How does a small protein hold on to a surface crowded with positive charge? Arginines offer salt bridges, but they are long, flexible and comfortable in water, so a binder has to complement them while also fitting the backbone and nonpolar patches in between. That is the problem posed by our target, the Rieske 2Fe-2S domain-containing protein from a Gammaproteobacteria bacterium.

Here is the target sequence: MNSVPEVIHEPLALNSTKVIELEGESLLLCNSGGAHFAIRNQCTHQNSPLAGGRVRNGFISCPLHGVRFDLRTGEPRGALTRIPVETYAVRDKDGMIVISN

We start from this helical minibinder of 85 residues: MSDEEVLDFIDDNEDYLERRYGLNMGDVSLVYSYVFVRRRNPGLSEEEIYEILAQALREPGEPPSRSPEEMARKALEVAEELRRR

The predicted pose of the binder on its target:
Amino acid sequence: MNSVPEVIHEPLALNSTKVIELEGESLLLCNSGGAHFAIRNQCTHQNSPLAGGRVRNGFISCPLHGVRFDLRTGEPRGALTRIPVETYAVRDKDGMIVISN
Amino acid sequence: MSDEEVLDFIDDNEDYLERRYGLNMGDVSLVYSYVFVRRRNPGLSEEEIYEILAQALREPGEPPSRSPEEMARKALEVAEELRRR
């Protein structure tokens, strides 16, 4: 049986983010263009939180230096880091957003 | 353009910027980073922002194929051109 921990959240406002917690890990739930994504709330450049970052066109920018990460894959864009941010499963269930490992 | 408008422009026009300014994707992202730091630090001079960006390029520890100073200088130049549009 599935015992995978989940977080259930209502949909976010367009292009907004929200810090959530799953199994003691800080995650960032993001709405980009109406689609929801979940990533670890930690930029891989200097390990600062991604919370408060700018969301646009399927990317989130880190608040410190604007390192952009692809929300679908976690892959960074540009020269400041080559380390992807961890992504988490997101699905729609009964009008709610379900986030899991 | 305001800094917010420049950031939007970069997000929406990366291919154009690569062609127009002879930049690769990493360079375009550095222009983005320059403008991002400028927006967050309105009291800093161009030189101070350039130095922040050059230092940020060293922090992952792995040598870019070009000098951080040259990369950061190019980002500054392009960011200034975009601001004036």
């Amino acid at each position: 049986m599935n015992s995978v921990p989940e977080v259930i959240h209502e949909p976010l406002a367009l292009n907004s983010t929200k810090v959530i917690e799953l199994e003691g890990e800080s995650l960032l739930l993001c709405n980009s263009g109406g689609a929801h994504f979940a990533i670890r709330n930690q930029c891989t450049h200097q390990n600062s939180p991604l919370a408060g970052g700018r969301v646009r066109n399927g990317f989130i920018s880190c608040p410190l230096h604007g390192v952009r990460f692809d929300l679908r894959t976690g892959e960074p864009r540009g020269a400041l880091t080559r380390i992807p941010v961890e992504t988490y499963a997101v699905r729609d269930k009964d009008g709610m957003i379900v986030i899991s490992n | 353009m305001s800094d917010e408008e420049v950031l939007d422009f970069i997000d929406d026009n990366e291919d154009y910027l690569e062609r127009r300014y002879g930049l690769n994707m990493g360079d375009v992202s550095l222009v983005y980073s320059y403008v991002f730091v400028r927006r967050r630090n309105p009291g800093l001079s161009e030189e101070e922002i350039y130095e922040i960006l050059a230092q940020a390029l060293r922090e992952p520890g792995e040598p870019p194929s070009r000098s951080p100073e040259e990369m950061a200088r190019k980002a500054l130049e392009v960011a200034e051109e975009l601001r004036r549009r």

Nothing here is measured: the structures are computed, and each mutation's effect is inferred from how a predictive model rates the interface.

The binder's first helix presents acidic side chains to the target's R54, R56, R68 and R77. Its second helix lies across the target's strands and the loop around H65, while its third helix and the following loop reach the target's H45 and L80. Each design is made from the best design so far and compared with it.

We begin with M25A, in the second helix, where the methionine rests against the target's R77. The mutation is predicted to be neutral. Alanine makes no lasting contact, which suggests that the methionine contributes little, and we keep the starting design.

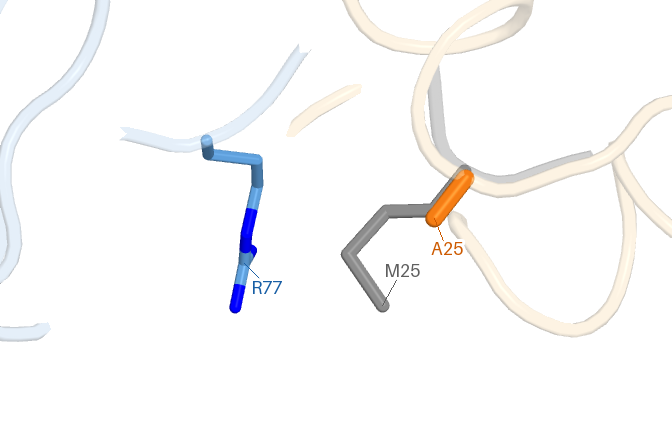
M25A beside the target's R77, with the old side chain in gray, the new one in orange and target residues in blue. Dashes in these pictures mark polar contacts in a single prediction; the discussion ignores those that don't recur across predictions.

M25R/L30I changes that same methionine along with a leucine that touches the target's L80. This design ranks worse. The new arginine sits close to the target's R77, and the isoleucine meets A79 instead of L80. Since alanine is tolerated at 25, charge repulsion is a plausible cost, though the branched isoleucine could also be responsible.

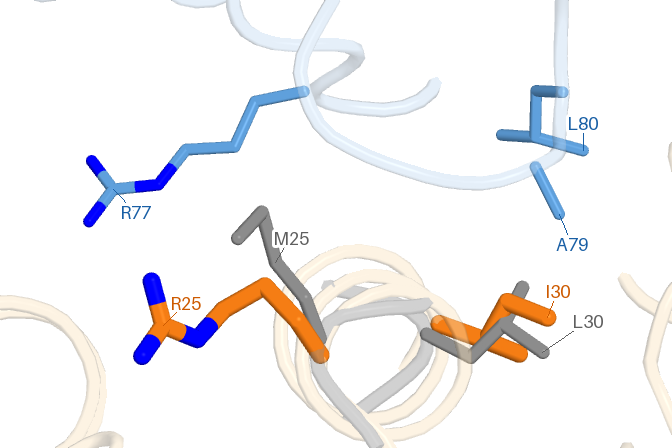
M25R/L30I with the target's R77, A79 and L80.

Now consider Y32S/F36E/R40L, along the second helix. The tyrosine hydrogen-bonds to the target's R54 and lies over S61, G66 and R68. The phenylalanine covers the target's P63, H65 and G66, and the arginine hydrogen-bonds to the P63 backbone. Together the mutations are predicted to impair binding. Serine only grazes R68, glutamate retains just G66, and leucine leans on P63. Losing the broad coverage of the aromatic rings is the likely problem, although we cannot separate the changes.

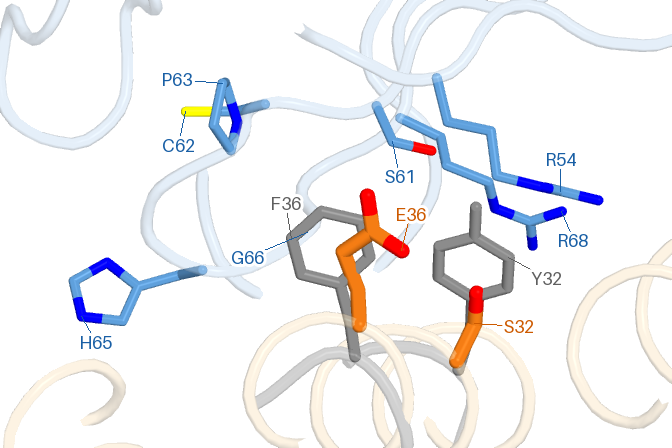
Y32S and F36E with the target's R54, S61, P63, H65, G66 and R68.

S33Y replaces a small second-helix residue that hydrogen-bonds to the backbone of the target's H65. The prediction is strongly deleterious. No reliable binding arrangement emerges, so we have no new contacts to inspect. A serine this close to the target's backbone probably occupies a space too tight for a ring.

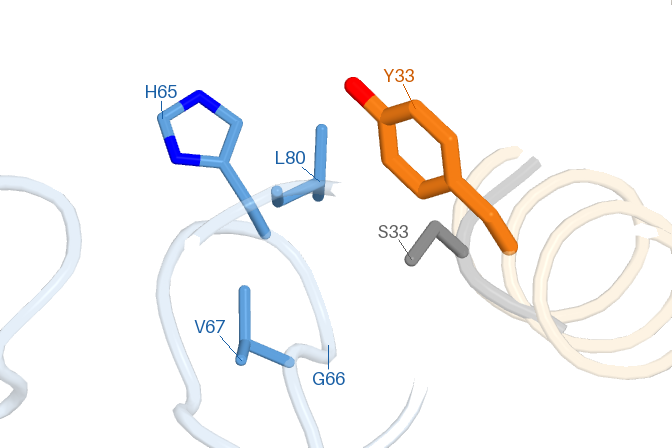
S33Y with the target's H65, G66, V67 and L80.

In D8L/S29E/Y32W, the first-helix aspartate starts out salt-bridged to the target's R54 and R56. The serine hydrogen-bonds to the target's R68 and touches R77, and the tyrosine spans R54 to R68. This combination ranks far worse, and the binder cannot be placed with confidence. Removing an acid from between arginines could be costly, as could crowding in a tryptophan or glutamate.

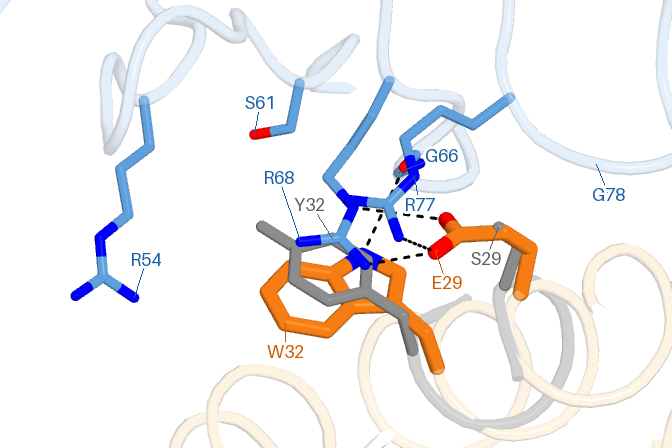
S29E and Y32W with the target's R54, S61, G66, R68 and R77.

Y32R/L57A alters the same tyrosine and a third-helix leucine that sits against the target's A79 and L80. Binding is predicted to suffer. The arginine hydrogen-bonds to the target's G66 backbone but brings positive charge next to R68, and the alanine hardly reaches L80. The binder's S29 and S33 also lose their hydrogen bonds. Repulsion and lost nonpolar contact may both contribute.

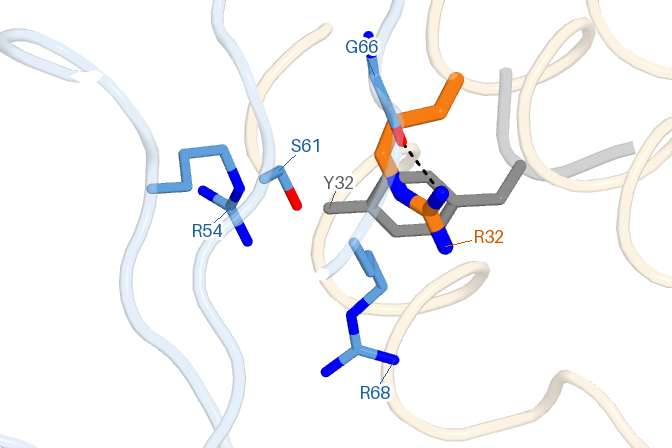
Y32R with the target's R54, S61, G66 and R68.

With P60A we move to the loop after the third helix, where the proline lies against the target's H45. It ranks worse. Alanine instead touches the target's L80 and makes a backbone hydrogen bond to R82, while the binder's A56 loses its hold on the target's H45 and H65. The rigid proline seems to keep this stretch positioned at the histidines.

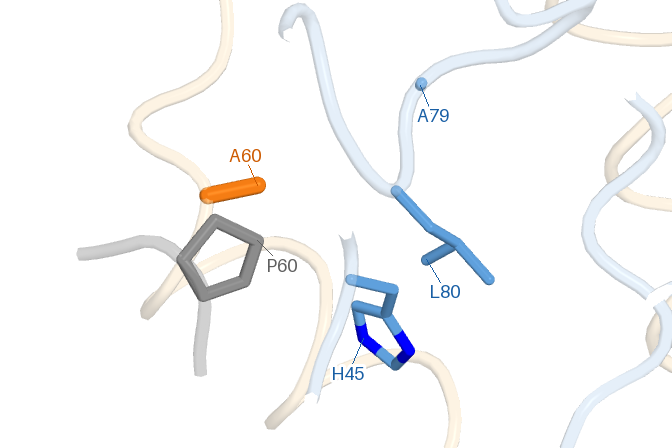
P60A with the target's H45, A79 and L80.

S29W takes on the serine that hydrogen-bonds to the target's R68 and touches R77. The mutation is predicted to be deleterious. Tryptophan does lie against both arginines, but the hydrogen bond goes, as does the salt bridge from the binder's E14 to R68. Aromatic rings often pair well with arginine, yet here the bulk appears to displace more useful polar contacts.

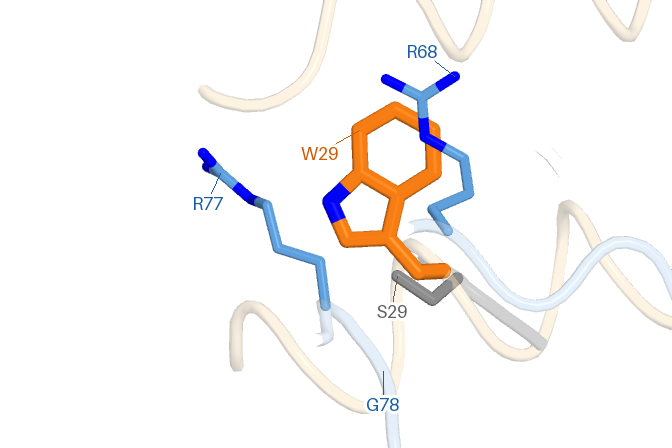
S29W with the target's R68, R77 and G78.

Next comes F36R/I52A. The phenylalanine covers the target's P63, H65 and G66, while the third-helix isoleucine only brushes H65. The pair is predicted to impair binding severely, and no trustworthy complex forms. An arginine near the target's R54 is probably a poor substitute for the ring, and shrinking the isoleucine might also loosen the binder's own fold.

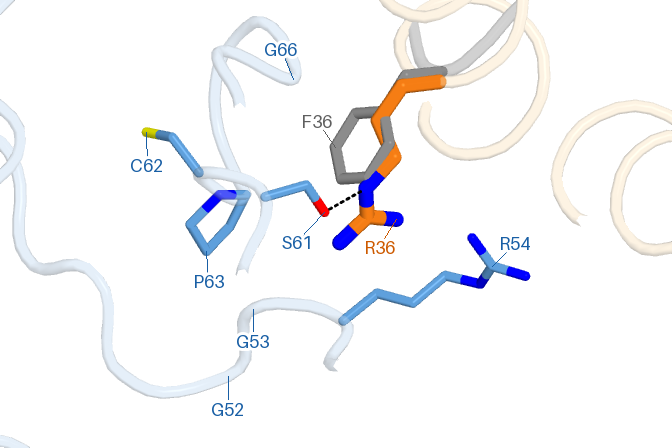
F36R with the target's R54, S61, C62, P63 and G66.

L17I/E62Y changes a first-helix leucine and a loop glutamate, neither of which consistently touches the target. The design ranks about the same. Isoleucine stays out of the interface, while tyrosine reaches the target's A79, T81 and R82. Those added contacts bring no evident net gain, and we stay with the starting design.

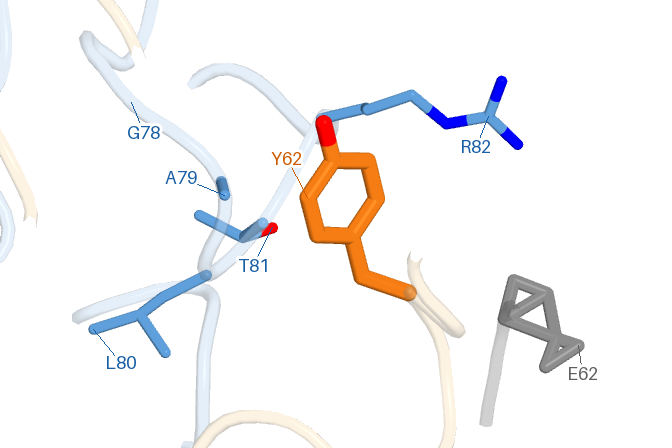
E62Y with the target's A79, L80, T81 and R82.

L30F/I52V revisits the leucine beside the target's L80 and the isoleucine at the edge of H65. This one ranks far worse. Phenylalanine finds no stable partner on the target, valine still only skims H65, and the binder's P60 leaves the target's H45. These modest losses hardly explain so large a drop; disturbed packing within the binder is one possibility.

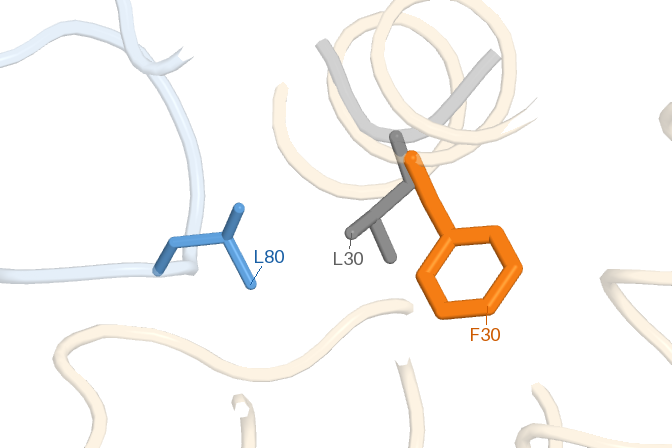
L30F with the target's L80.

E4D shortens a first-helix acid that forms a salt bridge with the target's R54. The predicted effect is neutral. Aspartate no longer holds that contact, so the bridge looks dispensable, perhaps because the binder's D8 and D11 also engage R54. We do not keep the mutation.

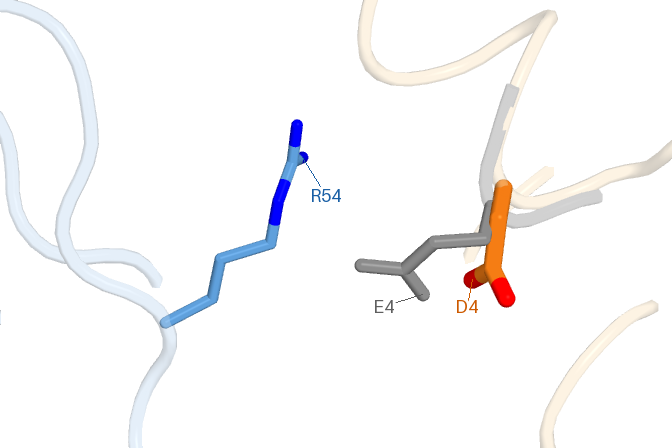
E4D with the target's R54.

G26D adds a side chain in the second helix, where glycine only just meets the target's G78 and A79. It is predicted to improve binding greatly. The aspartate nestles against both residues and forms a salt bridge with the target's R82, although the binder's L30 loses contact with L80. A short acid apparently fills the gap and pairs with an arginine that was going unused. This becomes the best design so far.

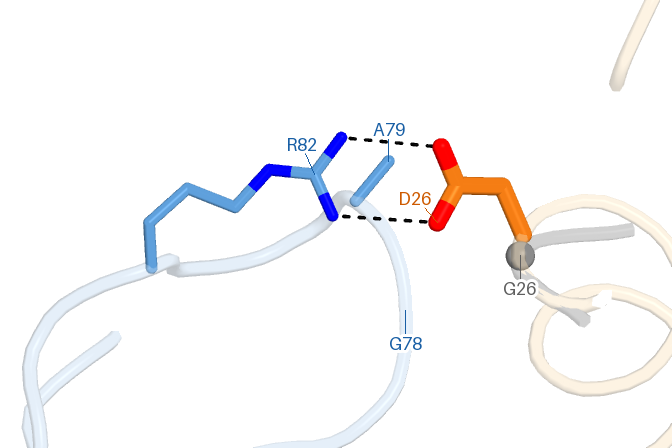
G26D with the target's G78, A79 and R82.

On that background we try Y32E/P60M, replacing the tyrosine that spans the target's R54 to R68 and the proline beside its H45. The result is predicted to be strongly deleterious. Glutamate forms a salt bridge with R68 but gives up the tyrosine's other contacts. Methionine turns to the target's A79 and L80, and the binder's A56 again loses its hydrogen bond to H45. A matching charge apparently cannot offset the combined loss of the ring and the rigid loop.

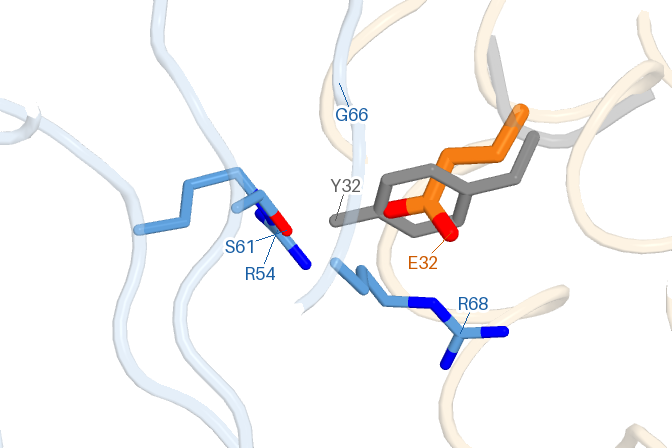
Y32E with the target's R54, S61, G66 and R68.

In D11E/S33N/R40M, the first-helix aspartate begins salt-bridged to the target's R54 and R68 and resting on R56. The serine hydrogen-bonds to the target's H65 backbone, and the arginine by now makes only a glancing contact with P63. This design ranks better, and all three mutations are carried forward. Glutamate bridges R54 and R56, while asparagine hydrogen-bonds to the backbones of H65 and G66 and touches L80. Methionine stays marginal, but it removes a positive charge facing a basic target. Any of these could help, and the compact amide seems to fit where tyrosine did not.

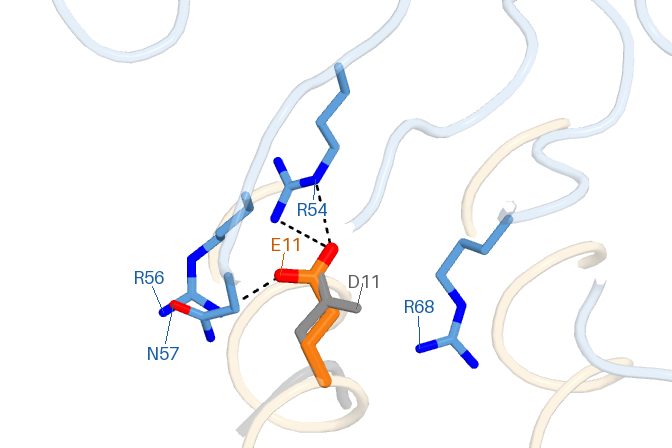
D11E with the target's R54, R56, N57 and R68.

A56S adds a hydroxyl to the third-helix alanine that touches the target's H65 and makes a backbone hydrogen bond to H45. The ranking is essentially unchanged. Serine also hydrogen-bonds to H45, though the H65 contact is gone, so the exchange may be an even one. Alanine stays.

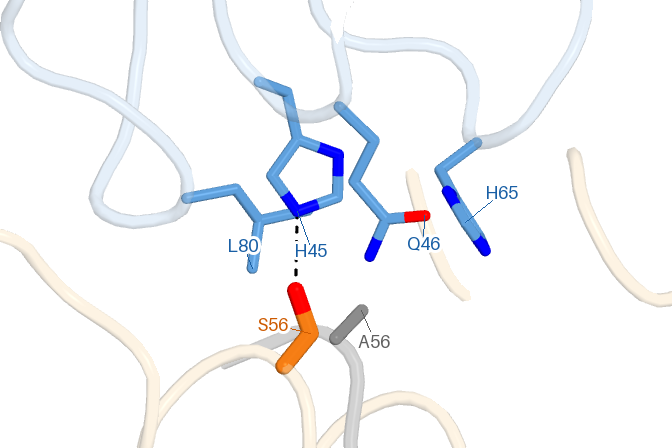
A56S with the target's H45, Q46, H65 and L80.

E62Y/P64L changes two binder loop residues that have no persistent contact with the target. The pair is predicted to be beneficial, and we keep it. Tyrosine lies along the target's L80, T81, R82 and I83, leucine grazes A79, and the binder's E59 gains a backbone hydrogen bond to the target's Q46. Removing the proline may let the loop settle the ring into place. However, the earlier, neutral design containing E62Y also differed elsewhere, so neither mutation can take the credit alone.

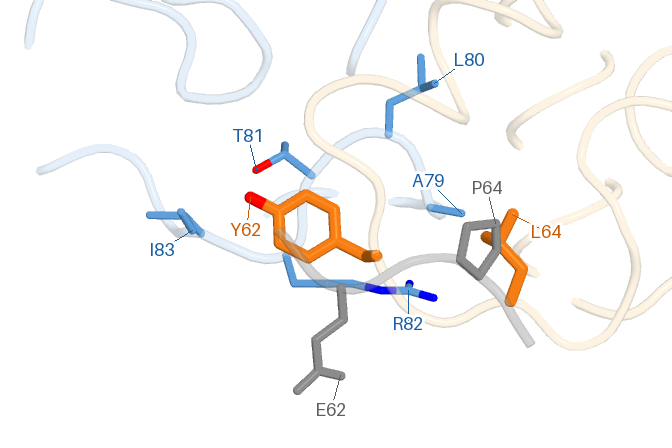
E62Y/P64L with the target's A79, L80, T81, R82 and I83.

That gives us the best design overall, D11E/G26D/S33N/R40M/E62Y/P64L, which ranks far better than the start and has a confidently predicted interface.

Its sequence is: MSDEEVLDFIEDNEDYLERRYGLNMDDVSLVYNYVFVRRMNPGLSEEEIYEILAQALREPGYPLSRSPEEMARKALEVAEELRRR

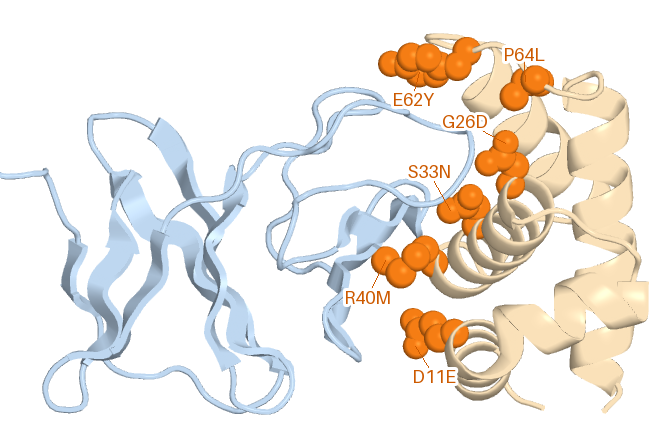
The final complex, with the target in pale blue, the binder in pale orange and the side chains that differ from the start as orange spheres.

So what does this target want? The predictions favor acids placed where they can reach its arginines. The clearest case is aspartate at binder position 26, facing the target's R82. The binder's D8, E11, D12 and E14 serve the target's R54, R56, R68 and R77, while the salt bridge from position 4 appears optional.

In the middle, the predictions favor keeping the binder's Y32 and F36 over the target's strands and H65 loop, although these were only ever changed in combination. Binder position 33 suits a compact hydrogen-bonding side chain, and 29 does better as serine than as tryptophan. Toward the target's histidines, the favored binder has a small residue at 56 and proline at 60. It also keeps L30, I52 and L57, and pairs Y62 with L64 along the target's loop from A79 to I83.

What the predictions disfavor is bulky rings at binder positions 29 and 33, the loss of proline 60 and, on the evidence of combined mutations, new positive charges near the target's arginines or trading the central aromatic rings for acids.